# Side-chain changes in a minibinder against a DUF3455 protein

The surface covered by the binder consisted mainly of β-strands and their adjoining loops on the target, a DUF3455 domain-containing protein from Cyanophyceae. The binder was a largely helical chain of 75 residues.

Target sequence: MRYTALFTTGLLAALGGSTLAQTDSLPSEIQAPADQQLLLTARAEGDQIYICQAKADAPNQFEWTLKAPEAVLYDERGQEIGHHYGGPSWELQDGSKIVGQLYSRVDAPQPDAIPWLLLQVKSHEGNGELNAINWIQRVNTVGGKAPVTGCDAANQNQEIRVGYSADYYFLGQE

Starting binder sequence: MEDVSLSEEFKELLENAGTNEGRDKLMEFVLENGPSVGFSPKEQAKFLELKRRIEAGDISALSELWKLIQEVFMI

Predicted complex (target, then binder):
């Protein structure tokens, strides 16, 4: 049975849907220490990369396993400023790079979105805007969760890409 | 000849962990070098628990170790 009940002309963002959540109203679980302040924001657009692997303790059972993110980072004007990849790593075009370490998480409000995170920076490389960053928040996540099906022995080692977007807030001391 | 630091070796293992063989090599590296791979105190406590269980023959701890590595390094 096929039908085309398209009520939504896309309910375009013209209805004033504000996407800006640049406030201190984040869930308490992922708030950074009080002496840290927002120094840089980026919007990430990309993929969570999963691979079909046998379970480490049950080689006849299979699951989609997170391999790495791969995303482009954009500034507030939509210009590419860097990349986000495994480590987890954030690297800007100015040559600065940080590696984070998960500190806490909370479920995203959207049920199919990857969690919101607080990460502590564990290393800095290069020179640039990321050198001052001590904490990272991933918020306003959309998509990115692994499929619940489709991984078995027949497609072991297959990679899939699941699209996601998020805001990354980078915090440090002045 | 190339000198391989623990940091460089760990980065290569992370990049290659997408296969079963690569995952197993990464997990072996973490079991041997856990304190030096950059765990927080909570993660280090969990790692030490898992290591004891693996050494005692509890193979379910292998999947738990893999989940810890993913949560710490692959998100």

All structures and shifts in binding were computed, and none was checked by experiment. Each candidate was made from, and compared with, the best design so far. Initially this was the starting design, which could not be placed reliably on the target.

## I59V

Binder Ile59, in helix 4, had no assignable contacts and was shortened to valine. The predicted outcome was essentially unchanged affinity. Placement stayed uncertain after the loss of one carbon, and the change was not kept.

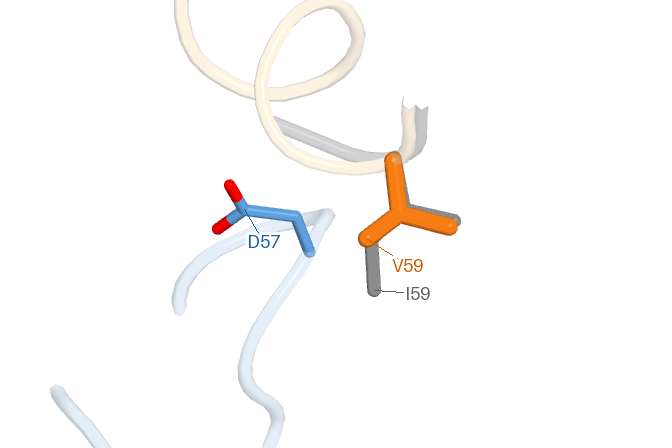
I59V near target Asp57, with the old binder laid onto the new pose, the old side chain gray, the new one orange and the target's residues blue. Here and below, any dashes link polar atoms that lie close in one sampled model; the discussion ignores those that don't recur across predictions.

## M27V

Binder Met27, in helix 2 and without a known partner, became the shorter, β-branched valine. With this change, the binder was expected to bind about equally well. No clear binding mode emerged, and methionine was retained.

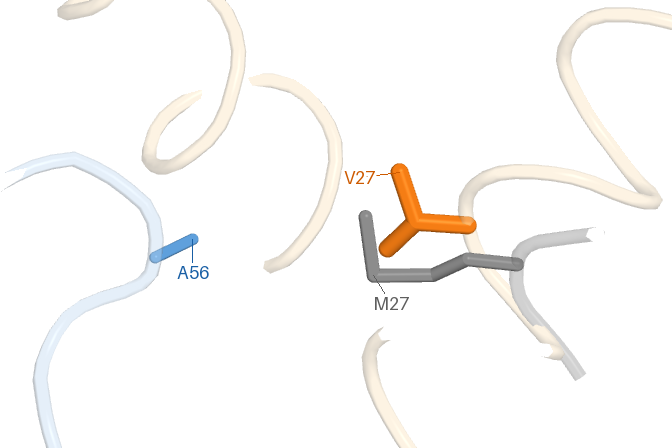
M27V beside target Ala56.

## F73S

Serine replaced binder Phe73, a helix 4 residue whose contacts were undefined. The computed binding outlook was negative, and the change was dropped. Losing the ring may have removed useful nonpolar surface, but no dependable pose supported that inference.

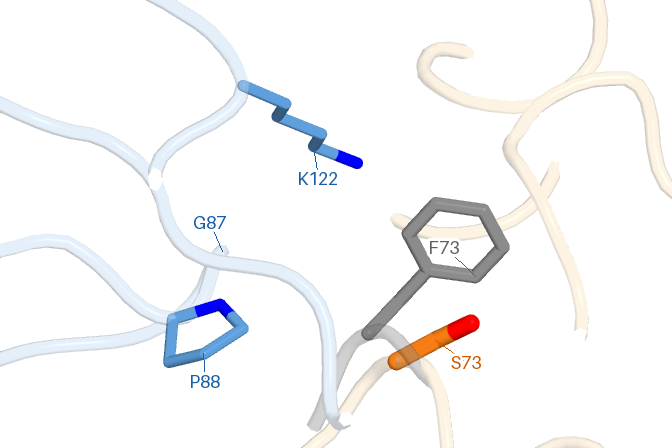
F73S with target Gly87, Pro88 and Lys122.

## R23N + E71D

Binder Arg23 in helix 2 became asparagine, and Glu71 in helix 4 became aspartate; neither had established contacts. This candidate was predicted to bind less favorably than the best design so far. Its position was unresolved, and the effects of removing a positive charge and shortening an acid could not be separated.

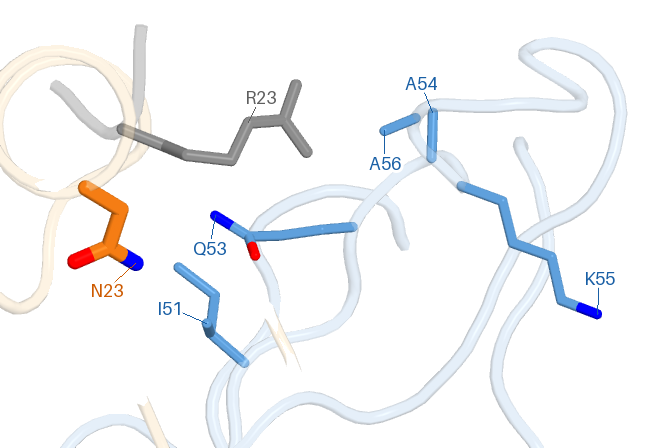
R23N with target Ile51, Gln53, Ala54, Lys55 and Ala56.

## R23I

Binder Arg23, with no defined partner, was exchanged for nonpolar isoleucine. The predicted result was a loss of affinity, so arginine stayed. The placement was too uncertain for contacts to explain the loss.

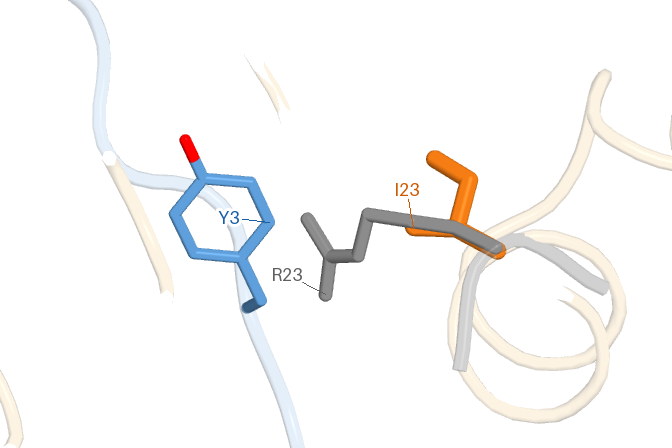
R23I near target Tyr3, with the old binder superimposed on the new pose.

## R23N

Binder Arg23, its contacts unknown, was changed to asparagine alone. The resulting binder was expected to bind worse, and it had no trustworthy pose. Since both polar and nonpolar replacements fared poorly, arginine's length or charge probably mattered.

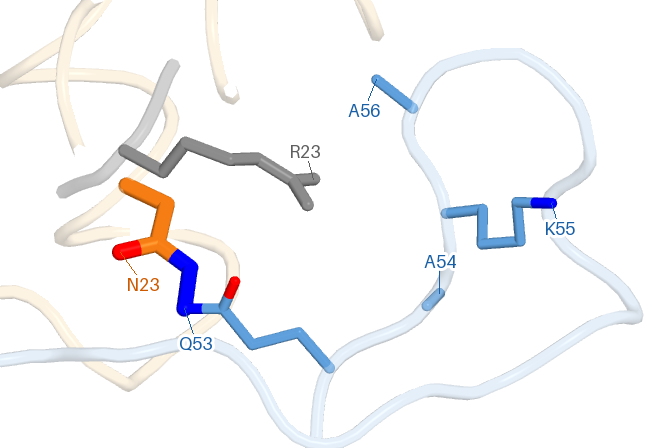
R23N with target Gln53, Ala54, Lys55 and Ala56.

## E71R + F73Y

In helix 4, binder Glu71 was reversed in charge and Phe73 received a hydroxyl group; neither had assigned contacts. The modelled outlook for binding was unfavorable, and the pair was discarded. The complex remained ill-defined, and neither change could be singled out.

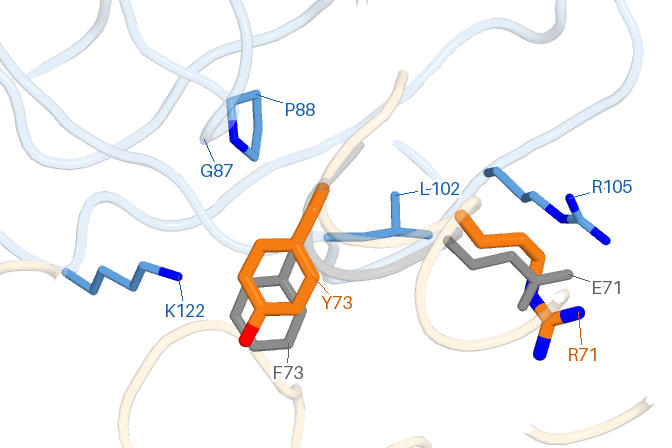
E71R + F73Y with target Gly87, Pro88, Leu102, Arg105 and Lys122.

## S60K + Q70F

Binder Ser60 and Gln70, polar helix 4 residues without identified partners, became lysine and phenylalanine. The candidate was computed to bind less favorably than the best design so far. No reliable contacts showed whether the added charge or the ring was responsible.

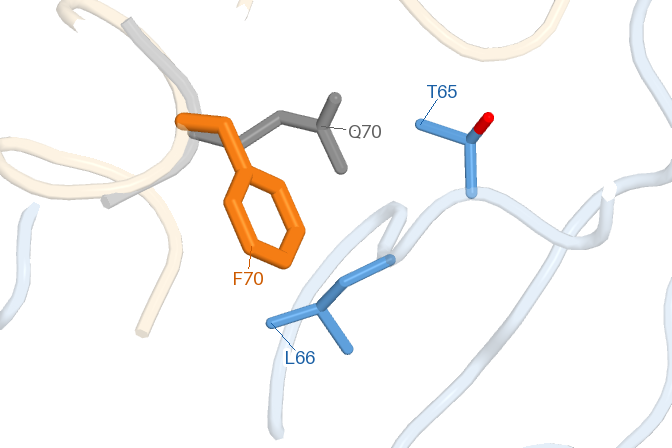
Q70F beside target Thr65 and Leu66.

## N20E + I75L

Binder Asn20 in helix 2 became glutamate, and the C-terminal Ile75 became leucine; the contacts of both were undetermined. The prediction was for about the same affinity. The binder's placement stayed unsettled, and neither change was carried forward.

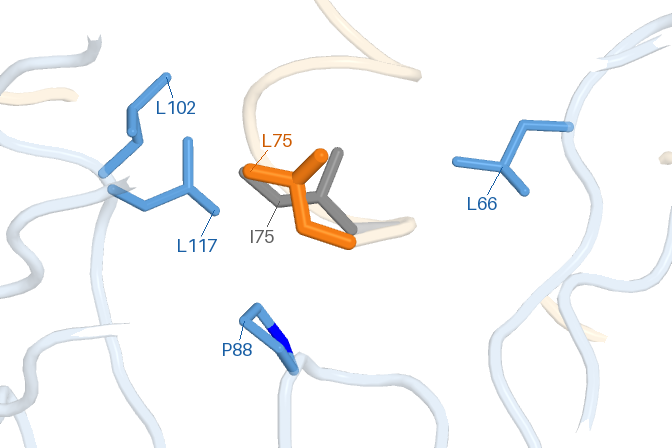
I75L with target Leu66, Pro88, Leu102 and Leu117.

## I75P

Proline replaced binder Ile75, which ended the terminal loop and had no assignable contacts. With this change, the binder was predicted to bind far better, and it became the best design so far.

The complex now had a well-defined pose, with binder Pro75 resting against target Pro88 and Leu117. Proline offers a compact nonpolar ring and restricts the backbone. Because isoleucine and leucine are also nonpolar, shape or rigidity was a likelier cause than hydrophobicity alone.

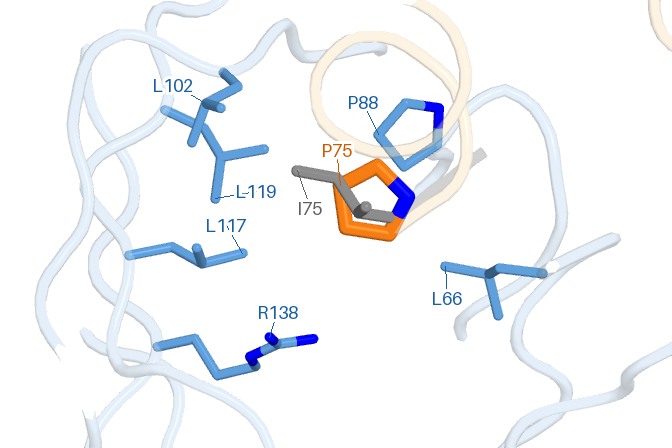
I75P with target Leu66, Pro88, Leu102, Leu117, Leu119 and Arg138.

## R23L + S40Q

Binder Arg23, changed here to leucine, had lain against target Gln53 and Ala56 and hydrogen-bonded to the Ala54 backbone. Binder Ser40, a loop residue changed to glutamine, had touched target Tyr103 and hydrogen-bonded to its backbone. The computed binding outlook was strongly negative, and the pair was rejected.

The binder could no longer be placed with confidence. Leucine's side chain cannot form hydrogen bonds, and glutamine may have been too long to reproduce serine's, so either change could have released an anchor.

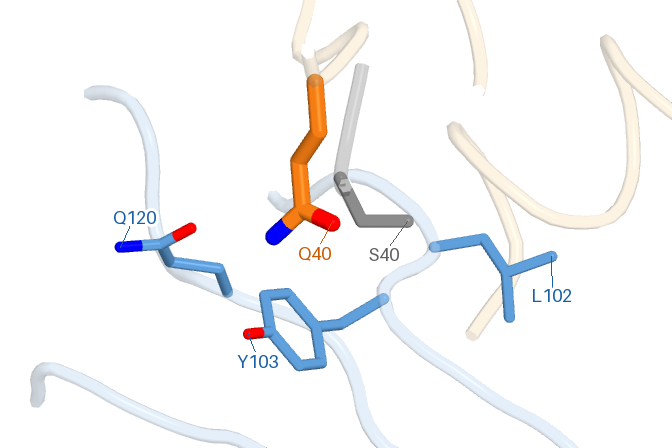
S40Q with target Leu102, Tyr103 and Gln120, the variant overlaid on the earlier design's pose.

## E43L + L62K

Binder Glu43 in helix 3, which only grazed target Leu102 and Tyr103, became leucine. Binder Leu62 in helix 4, which sat against target Ala56, became lysine. This candidate was predicted to bind more favorably, and it became the best design so far.

Leu43 packed against target Leu102, plausibly a better match for a nonpolar neighbor than a carboxylate. Lys62 preserved the contact with target Ala56, perhaps through its aliphatic stem while its charge faced solvent. Neither change was tested alone, so the gain belonged to the pair.

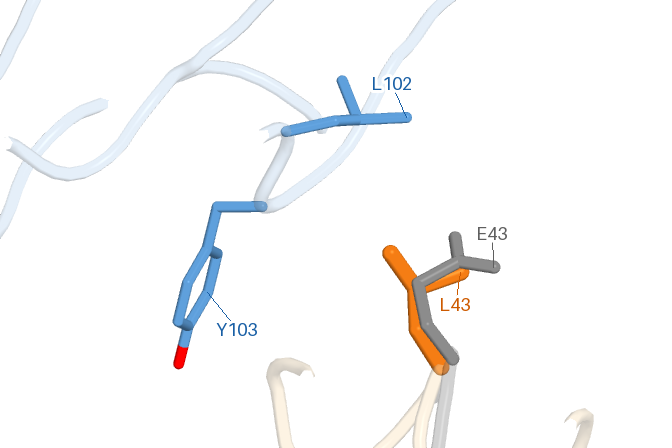
E43L beside target Leu102 and Tyr103.

## I59P + W66R

In helix 4, binder Ile59 became proline and Trp66 became arginine. Ile59 had brushed target Asp57, while Trp66 had hydrogen-bonded to target Gln53 and leaned on Thr65. The predicted outcome was reduced affinity, and both changes were dropped.

Pro59 made no lasting contact, Arg66 lay against target Ala56, and the pose shifted. Binder Lys11 gained a salt bridge to target Glu125, and binder Asn20 and Arg23 formed new interactions with target Gln53. However, binder Asp3 lost its salt bridge to target Lys122, and the backbone of binder Ala17 and Gly18 lost its hydrogen bonds to Gln53. The indole may have helped hold the original arrangement, although proline could also have disturbed the helix.

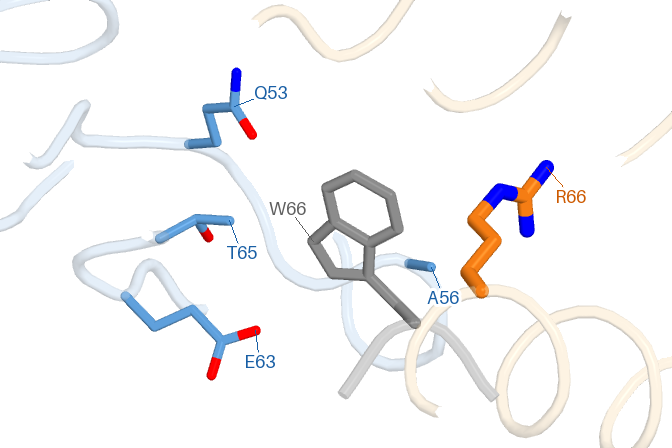
W66R with target Gln53, Ala56, Glu63 and Thr65.

## D3Q + P75L

Binder Asp3, in the N-terminal loop and salt-bridged to target Lys122, became glutamine. Binder Pro75, which contacted target Pro88 and Leu117, became leucine. The altered binder was expected to bind far worse and was not retained.

Gln3 had no stable partner, whereas Leu75 kept proline's partners and also reached target Leu102 and Leu119. Broader nonpolar contact was therefore not enough. The missing salt bridge, a more flexible terminus, or both could have caused the loss.

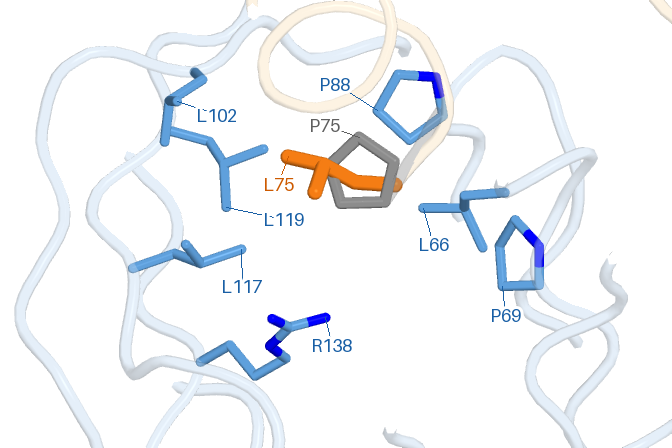
P75L with target residues including Pro88, Leu102, Leu117 and Leu119.

## E71D + F73L

Binder Glu71, which lay along target Arg105 and formed a salt bridge with it, was shortened to aspartate. Binder Phe73, which rested on target Gln101, became leucine. The predicted outlook for binding was markedly negative, and the pair was set aside.

Both new residues kept those interactions, although binder Asn20 lost a hydrogen bond to target Gln156 elsewhere. The local contacts did not explain so large a decline; smaller side chains may have subtly altered the seating of helix 4.

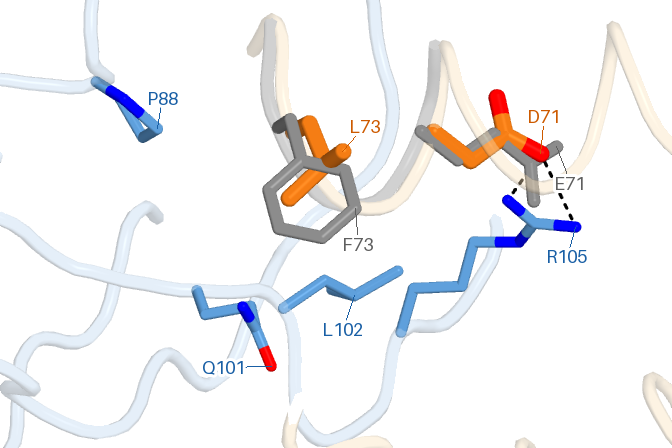
E71D + F73L with target Pro88, Gln101, Leu102 and Arg105.

## The resulting design

The best design overall carried E43L + L62K + I75P. It was predicted to bind far better than the starting design, with a confidently modelled interface.

Final binder sequence: MEDVSLSEEFKELLENAGTNEGRDKLMEFVLENGPSVGFSPKLQAKFLELKRRIEAGDISAKSELWKLIQEVFMP

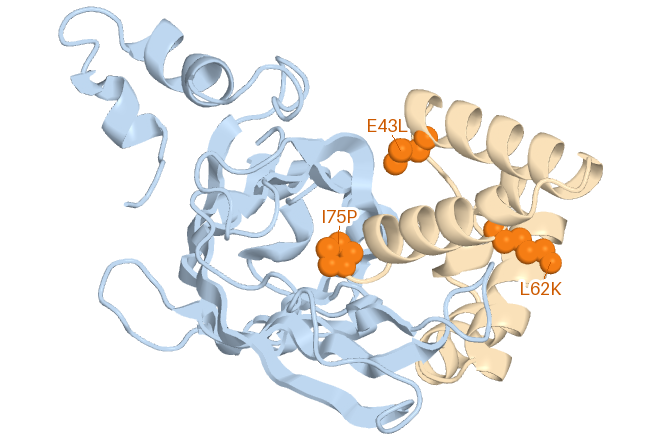
The whole final complex, with the target pale blue, the binder pale orange and the side chains of E43L + L62K + I75P as orange spheres.

## What the target wants from a binder

The predictions most clearly favored proline at binder position 75, against target Pro88 and Leu117. They also favored, as a pair, nonpolar leucine at 43 beside target Leu102 and lysine at 62 beside target Ala56.

The preferred model engaged the target stretch from Gln53 to Asp57 through the binder's long hydrogen-bond donor Arg23, the indole of Trp66, the small polar Asn20 and Ser63, and the backbone of binder residues 17 to 19. Along target Gln101 to Tyr103, it used the binder's small Ser40, aromatic Phe73 and the backbone of Val72. Acidic binder residues Asp3 and Glu71 paired with target Lys122 and Arg105, respectively. Most of these roles were inferred from contacts or paired changes rather than isolated.

The predictions argued against replacing binder Arg23 or reducing Phe73 to serine, and they disfavored the combinations that altered Asp3, Ser40, Trp66, Gln70, Glu71 or Pro75. Overall, they favored a compact, constrained C-terminus with the polar anchors intact over extra nonpolar contact gained at their expense.